The target is a HEPN AbiU2-like domain-containing protein from Bacteroidales.

Target sequence: MDDDLRKEISDFFLTDSSGYLARYRALINVFTNISTRSKILVDLLFSFECSLKSLIFLRSDSDEKSTYKIIRTHNLSNLLSKVDTANFQDIANFILDEKLDDISVGVRYTLEANVKFREHGLLGSKYYETIASYHWIDKVYQEAKKLNEFVRNESISMFGLITIINIQDIDINKLIDRENRIRNINKP

Starting binder: MSRPLTKAEKVIRALAALADRVEPPHINEDGNLEITFYMPNGSIIIVQIGPDDPDDAELIRFPLLQ

Structure prediction before any mutation:
Amino acid sequence: MDDDLRKEISDFFLTDSSGYLARYRALINVFTNISTRSKILVDLLFSFECSLKSLIFLRSDSDEKSTYKIIRTHNLSNLLSKVDTANFQDIANFILDEKLDDISVGVRYTLEANVKFREHGLLGSKYYETIASYHWIDKVYQEAKKLNEFVRNESISMFGLITIINIQDIDINKLIDRENRIRNINKP
Amino acid sequence: MSRPLTKAEKVIRALAALADRVEPPHINEDGNLEITFYMPNGSIIIVQIGPDDPDDAELIRFPLLQ
Repeated sequence: MDDDLRKEISDFFLTDSSGYLARYRALINVFTNISTRSKILVDLLFSFECSLKSLIFLRSDSDEKSTYKIIRTHNLSNLLSKVDTANFQDIANFILDEKLDDISVGVRYTLEANVKFREHGLLGSKYYETIASYHWIDKVYQEAKKLNEFVRNESISMFGLITIINIQDIDINKLIDRENRIRNINKP
Repeated sequence: MSRPLTKAEKVIRALAALADRVEPPHINEDGNLEITFYMPNGSIIIVQIGPDDPDDAELIRFPLLQ
């Protein structure tokens, strides 16, 4: 995968990661029940997911289609197995030790949240220990933010901070090719 | 009836759609139109457009660049 395509695809995932963190910050103080807390937890899970997908694309030795196939999952442990975690081992350990994979992204639907967090018609201990705990969910947020920052810093280290583009030097055929490769990334 | 976009307009619209923030266009020391895009990963893209094209001079006035 060439550097321009690698950068653009990884930036899409990093943008989504940052967007989910921004949604968390905007909503955490007003989302206070099982239905709404489950949605912002899933936003944090999506932030981890998108950060890891961005990192996998940044480091991939394969083409974009092959790389896209291996990241088609919401499972954070699976995504962690696709990259060397030595430089963010604390964050990787947090994801695994807190068993974030045990919380399905499906809990963004209120029915699924009730199945997960209610016991015998009442809110269970998992609810109080996780999404109802401001301390716990803030820790999840801080770790998702750290991972986002780690991936952002790796992208800047790889591609530089400042790129100067003269319009007269742009090759339109290369731009069209990159657009088509992105448009076809999930096709056989 | 709208006209086809120039190469510069296509690039600028694509970057503006991706960027977190876009600084207003300005004319640099060399007389080129210069537009700065702050990207989600923290990088900065600076697009430079030559002074000869009348369509490029009008880019300063487009609301899409604010």

All structures and binding effects here come from computation rather than measurement.

The first round combines P40W, G42L and I49Y, and predicted binding strength is lower than for the starting design. Originally, the binder's loop residue P40 rests against target T15 and makes a backbone hydrogen bond to target R152. In the binder's strand, G42 grazes target R152, I156 and L161, while I49 meets target I167. The variant cannot be placed reliably, so crowding by the larger side chains is only a guess. The starting design remains the incumbent, the best so far.

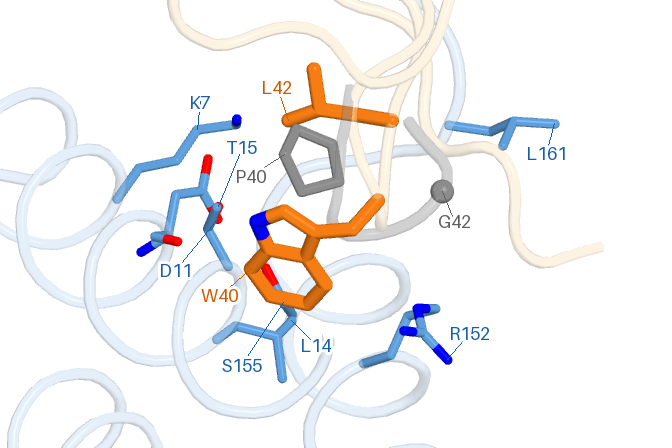
P40W and G42L laid onto the earlier pose near target D11, T15, R152 and L161, with old side chains gray, new ones orange and target residues blue. Dashes in these pictures mark polar contacts in a single prediction; the text follows the consensus of the predictions, so the two can differ.

Next is K7W, for which we'd expect weaker binding than the incumbent's. K7, in the binder's first helix, hydrogen-bonds to the backbone of target I167 and I170 and lies against both, as well as I172. Tryptophan touches target I170, I172 and L175 but gives up the hydrogen bonds and the I167 contact. Extra hydrophobic surface apparently cannot make up for an amine that reaches backbone carbonyls.

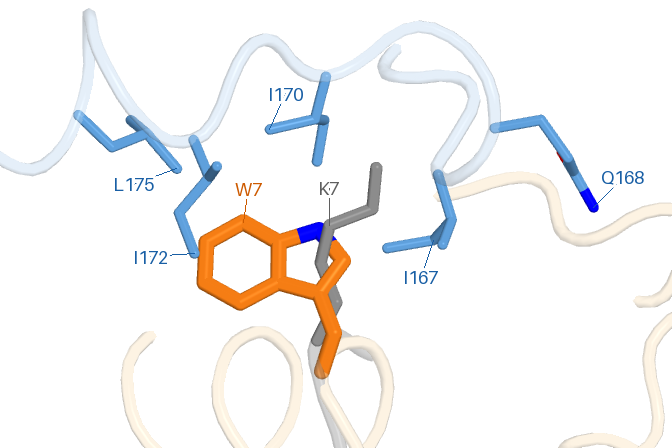
K7W beside target I167, I170, I172 and L175.

With S43P, I44L and I46P together, the binder is predicted to lose a great deal of affinity. In the incumbent, S43 touches target L161, and the binder's strand pairs backbone to backbone with the target: I44 with target L161 and T163, I46 with target T163 and I165. No dependable pose emerges for the variant. Proline lacks the amide hydrogen that strand pairing uses, which is a likely explanation, though the replacements are not tested separately.

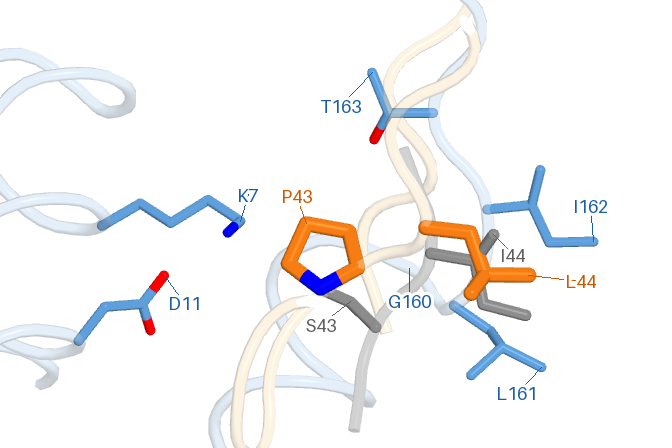
S43P and I44L laid onto the earlier pose near target L161, I162 and T163.

The following round brings A14R and A17Q, and modelled binding strength comes out higher than the incumbent's. Neither alanine, both in the binder's first helix, has a lasting target contact. R14 forms salt bridges with target E8 and E179, despite the like charge of target R178 nearby, while Q17 stays unengaged. In the binder's loop, N41 settles against target S155 but loses its hydrogen bond to target D11, and P40 leaves target T15. Charge pairing plausibly explains the gain, although R14 is not tested alone. Both replacements carry forward.

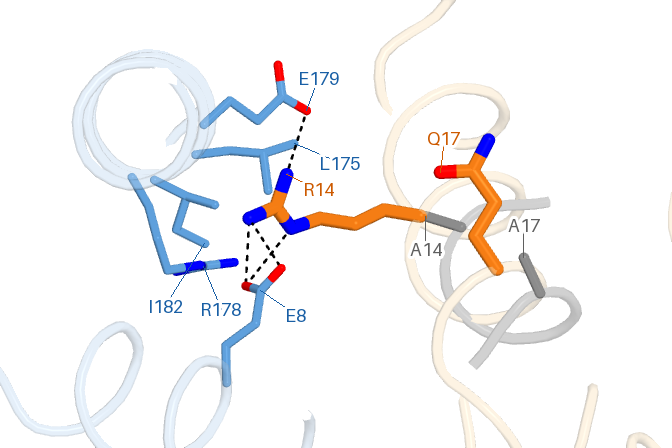
A14R and A17Q with target E8, R178 and E179.

For S43V, we'd expect binding to be far weaker than the new incumbent's. Serine sits against target L161, whereas valine meets target D11, with the whole binder docked differently. Valine usually suits a strand, so this spot may need something smaller or more polar.

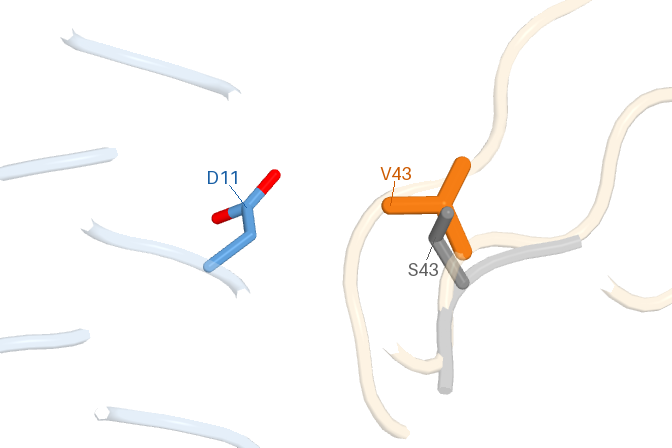
S43V near target D11, with the old binder laid onto the new pose.

Pairing V11I with I46M brings a large predicted loss of affinity. Binder position 11 moves from target I167 and I170 to I170 and I172, while M46 keeps the strand pairing and adds contact with target I162 and I164. The pose shifts, bringing binder I12 onto target I167 and binder R14 and L15 onto target I172. Binder K7, however, loses its hydrogen bonds to the target backbone. As with K7W, new hydrophobic contacts seem a poor trade for those bonds.

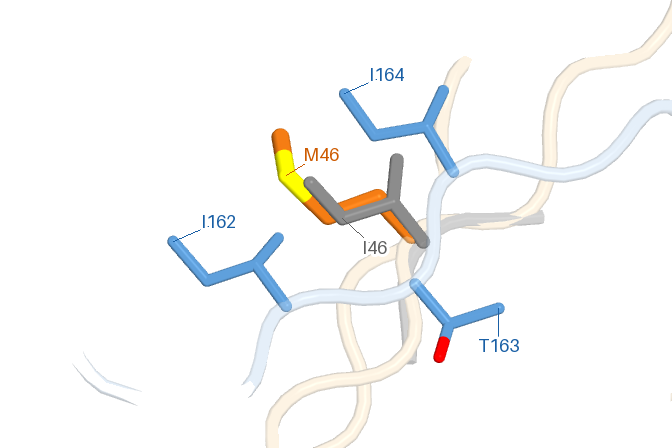
I46M beside target I162, T163 and I164, with the old binder laid onto the new pose.

Computed binding strength for the S43A, I46T and Q48Y variant is far lower than for the incumbent. The contacts don't explain this. Binder A43 still touches target L161, T46 and Y48 retain the strand pairing, and Y48 lies on target I164 as glutamine does. The binder's loop even gains contact with target T15 and I156.

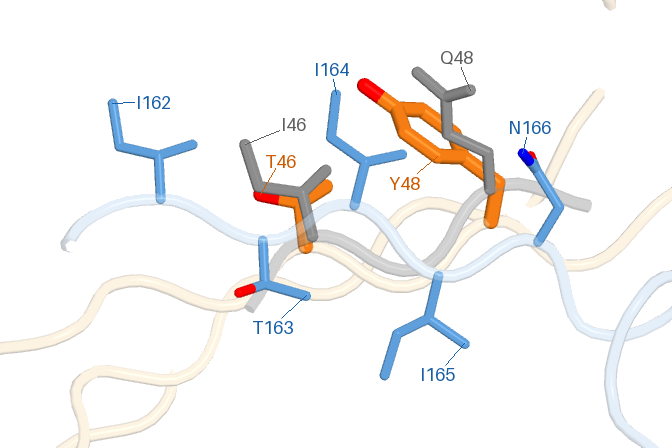
Q48Y and I46T along target I162 through N166.

With I45F and V47F, expected binding is on par with the incumbent's. These binder strand positions already touch target I165 and I167, respectively. F45 extends to the target's K7 and T163, and F47 adds target I165. Meanwhile binder K10 takes over from binder K7 against target I172, and P40 loses its hydrogen bond to target R152. The gains and losses may cancel, and the incumbent stays.

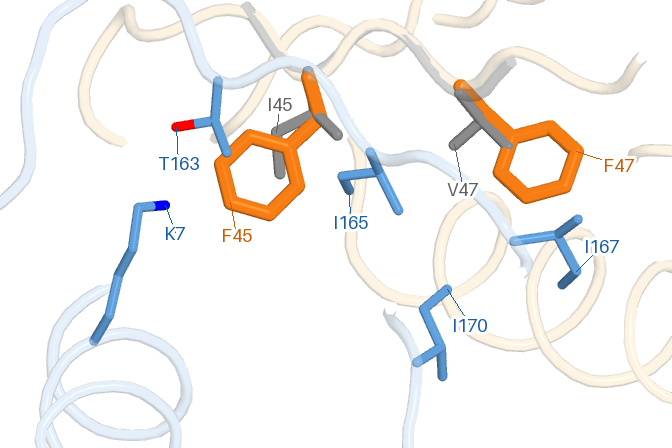
I45F and V47F with target K7, T163, I165 and I167.

The P40A variant is predicted to keep its affinity. Alanine touches target T15 and lacks proline's backbone hydrogen bond to target R152. Neither the ring nor that bond looks essential in this loop, but the replacement offers no clear advantage and is not kept.

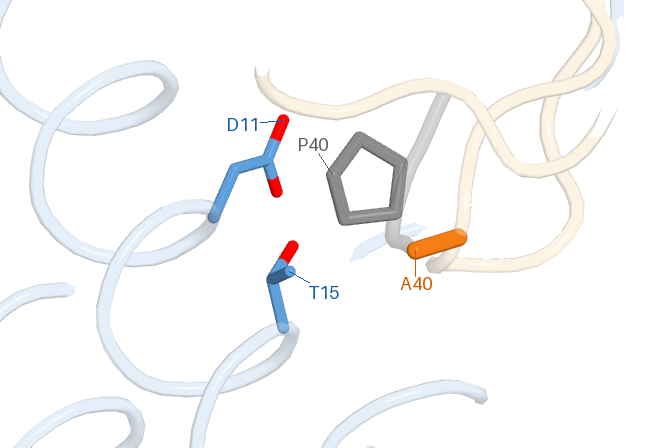
P40A near target D11 and T15.

Then comes K10R, whose predicted binding strength is higher than the incumbent's. Lysine at this helix position only brushes target I172 and L175. Arginine lies against target I176 and forms a salt bridge with target E179. Binder V11, R14 and P40 also gain packing against target L175, E8 and T15, respectively. Since the charge is unchanged, arginine's longer reach and broader charged group probably make the difference. K10R joins the incumbent.

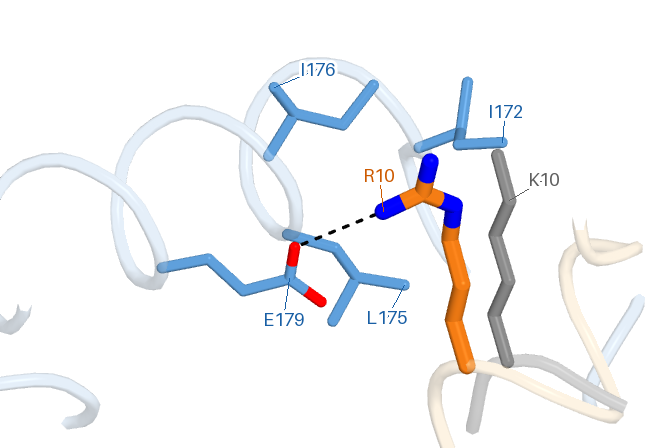
K10R with target I172, L175, I176 and E179.

For Q48R, we'd expect about the same binding as the incumbent's. Arginine preserves the contact with target I164 and the backbone pairing with target I165 and I167, and also reaches target N166. Elsewhere, binder R10 picks up target L175 while R14 stops packing against target E8. Strand pairing does not require glutamine, which may explain the tolerance. The incumbent is unchanged.

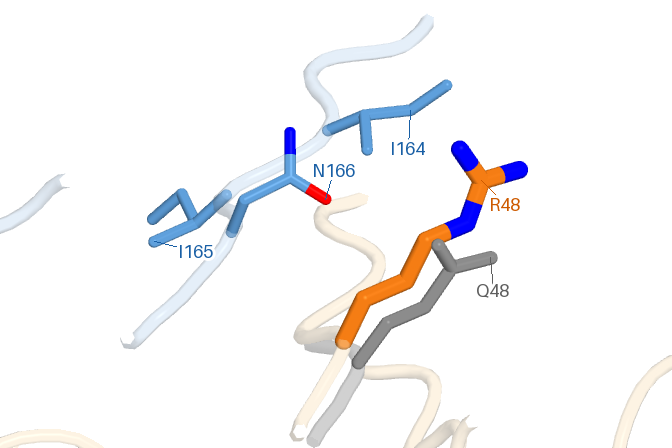
Q48R beside target I164, I165 and N166.

Another round combines Q48R with I45T and L65F, and the binder gains predicted affinity. T45 touches target I165 just as isoleucine does, and R48 keeps glutamine's contacts. Binder loop position 65 has no persistent target contact before or after, and R14 again loses its packing against target E8. These contacts leave the gain unexplained. Q48R alone is neutral, so the other replacements or the combination presumably matter. All three carry forward.

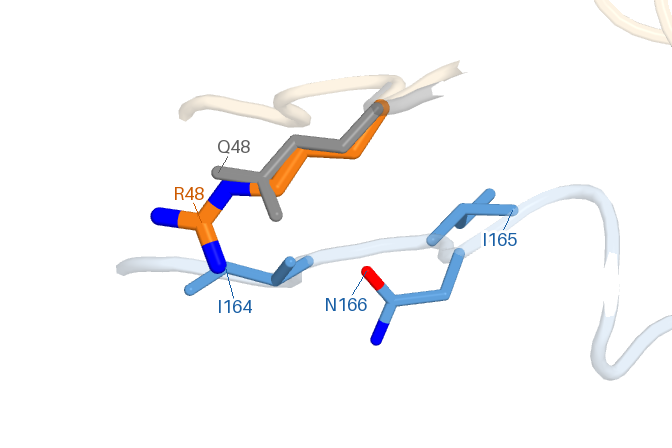
Q48R in the combined variant, with target I164, I165 and N166.

Modelled binding strength for R10E, L18Q and G42L together is far below the incumbent's. The binder adopts a different pose. Where R10 meets target L175 and I176 and pairs with E179, E10 touches only target I172. Binder helix position 18 leaves target E8, D11 and F12 for E179, and L42 lands on target T15, away from glycine's neighbors. Repulsion between E10 and target E179 is a reasonable suspect, but so are the lost leucine and the bulk at position 42.

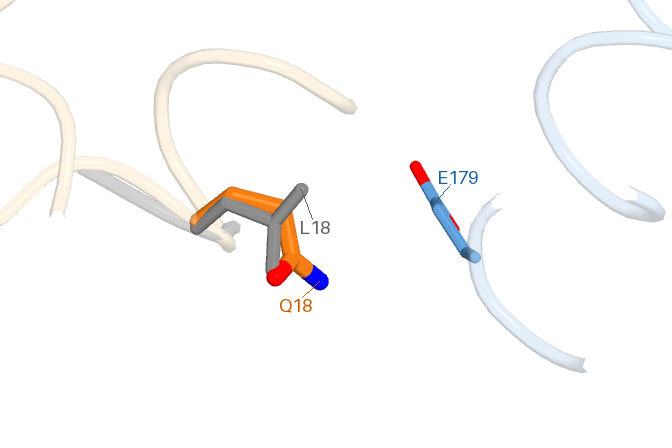
L18Q near target E179, with the old binder laid onto the new pose.

For N41W, S43I and D56Y, we'd expect weaker binding than the incumbent's. Binder N41 hydrogen-bonds to target S155, while tryptophan instead spreads over target D11, L14, T15 and R152. Binder position 43 switches from target L161 to I156, and position 56 stays out of steady contact. The binder's helix gains some packing and loses some, and P40 comes away from target D11 and T15. Large hydrophobic groups may fit this region less well than small polar ones.

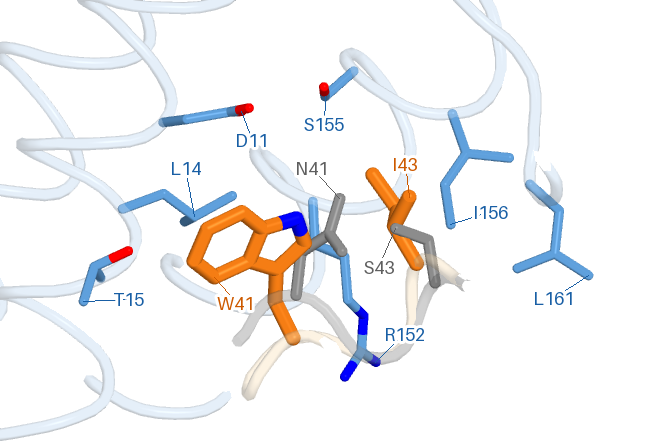
N41W and S43I near target D11, R152, S155, I156 and L161, with the old binder laid onto the new pose.

The G42T and D53Q variant loses much of its computed affinity. Threonine presses against target R152, which glycine only skims, while binder loop position 53 remains at the fringe of target I167. Binder N41 trades its hydrogen bond with target S155 for one with D11, and binder L18 and P40 both lose target D11. A salt bridge from R14 to target E179 does not rescue the variant. A side chain at position 42 may disturb the adjoining loop, though D53Q cannot be excluded.

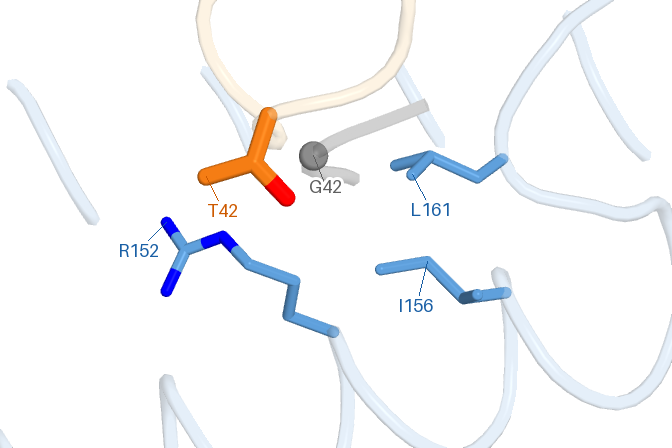
G42T with target R152, I156 and L161.

With L15A and I44Y, predicted binding strength is far lower than for the incumbent. Binder L15 has only glancing contact with target I165, and I44 pairs through its backbone with target L161 and T163. The variant has no trustworthy pose to inspect. Alanine might weaken the binder's own packing, or tyrosine might crowd the paired strands.

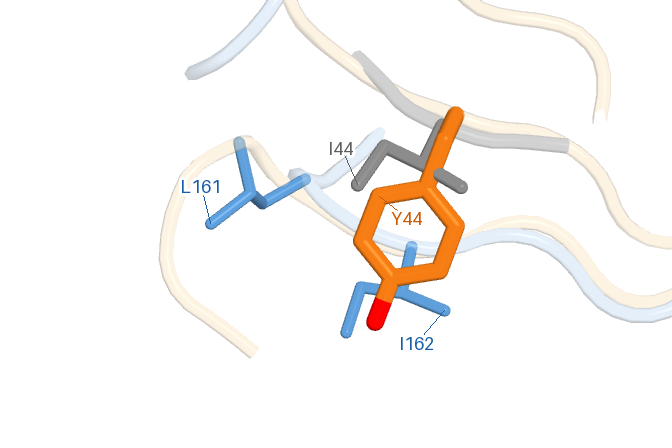
I44Y laid onto the earlier pose beside target L161 and I162.

The best design overall carries K10R, A14R, A17Q, I45T, Q48R and L65F. It is predicted to bind far better than the starting design, with a confidently modelled interface.

Final binder: MSRPLTKAERVIRRLAQLADRVEPPHINEDGNLEITFYMPNGSITIVRIGPDDPDDAELIRFPLFQ

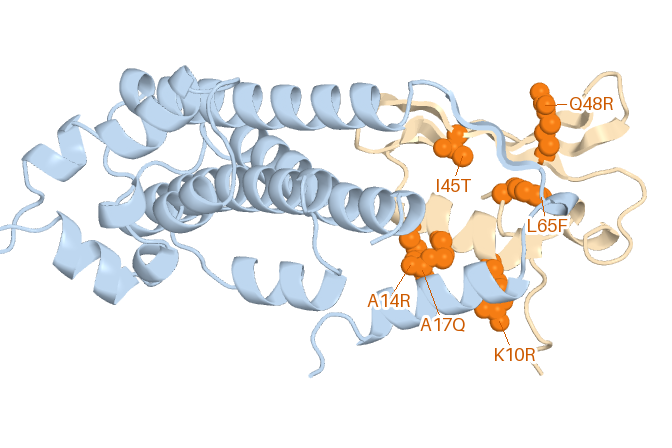
The whole final complex, with the target pale blue, the binder pale orange and side chains that differ from the start as orange spheres.

For this target, the predictions favor a binder strand whose positions 44, 46 and 48 pair with the target backbone from L161 to I167. Isoleucine is the safest choice at binder 44 and 46, although alternatives appear only in combinations, and 48 accepts glutamine or arginine. Binder 45 and 47, facing target I165 and I167, are more permissive, with threonine and valine in the best design.

On the binder's helix, they favor lysine at 7 to hydrogen-bond to the backbone of target I167 and I170, and arginines at 10 and 14 for target E179 and E8. Nonpolar binder residues A8, V11 and I49 cover target I167, and binder L18 covers target F12. Around the binder's loop, the preference is for small or polar residues: N41 bonding to target S155, followed by G42 and S43.

The predictions argue against proline in the pairing strand, added bulk at binder positions 41 to 43, probably an acidic residue facing target E179, and hydrophobic contacts gained at the cost of binder K7's hydrogen bonds.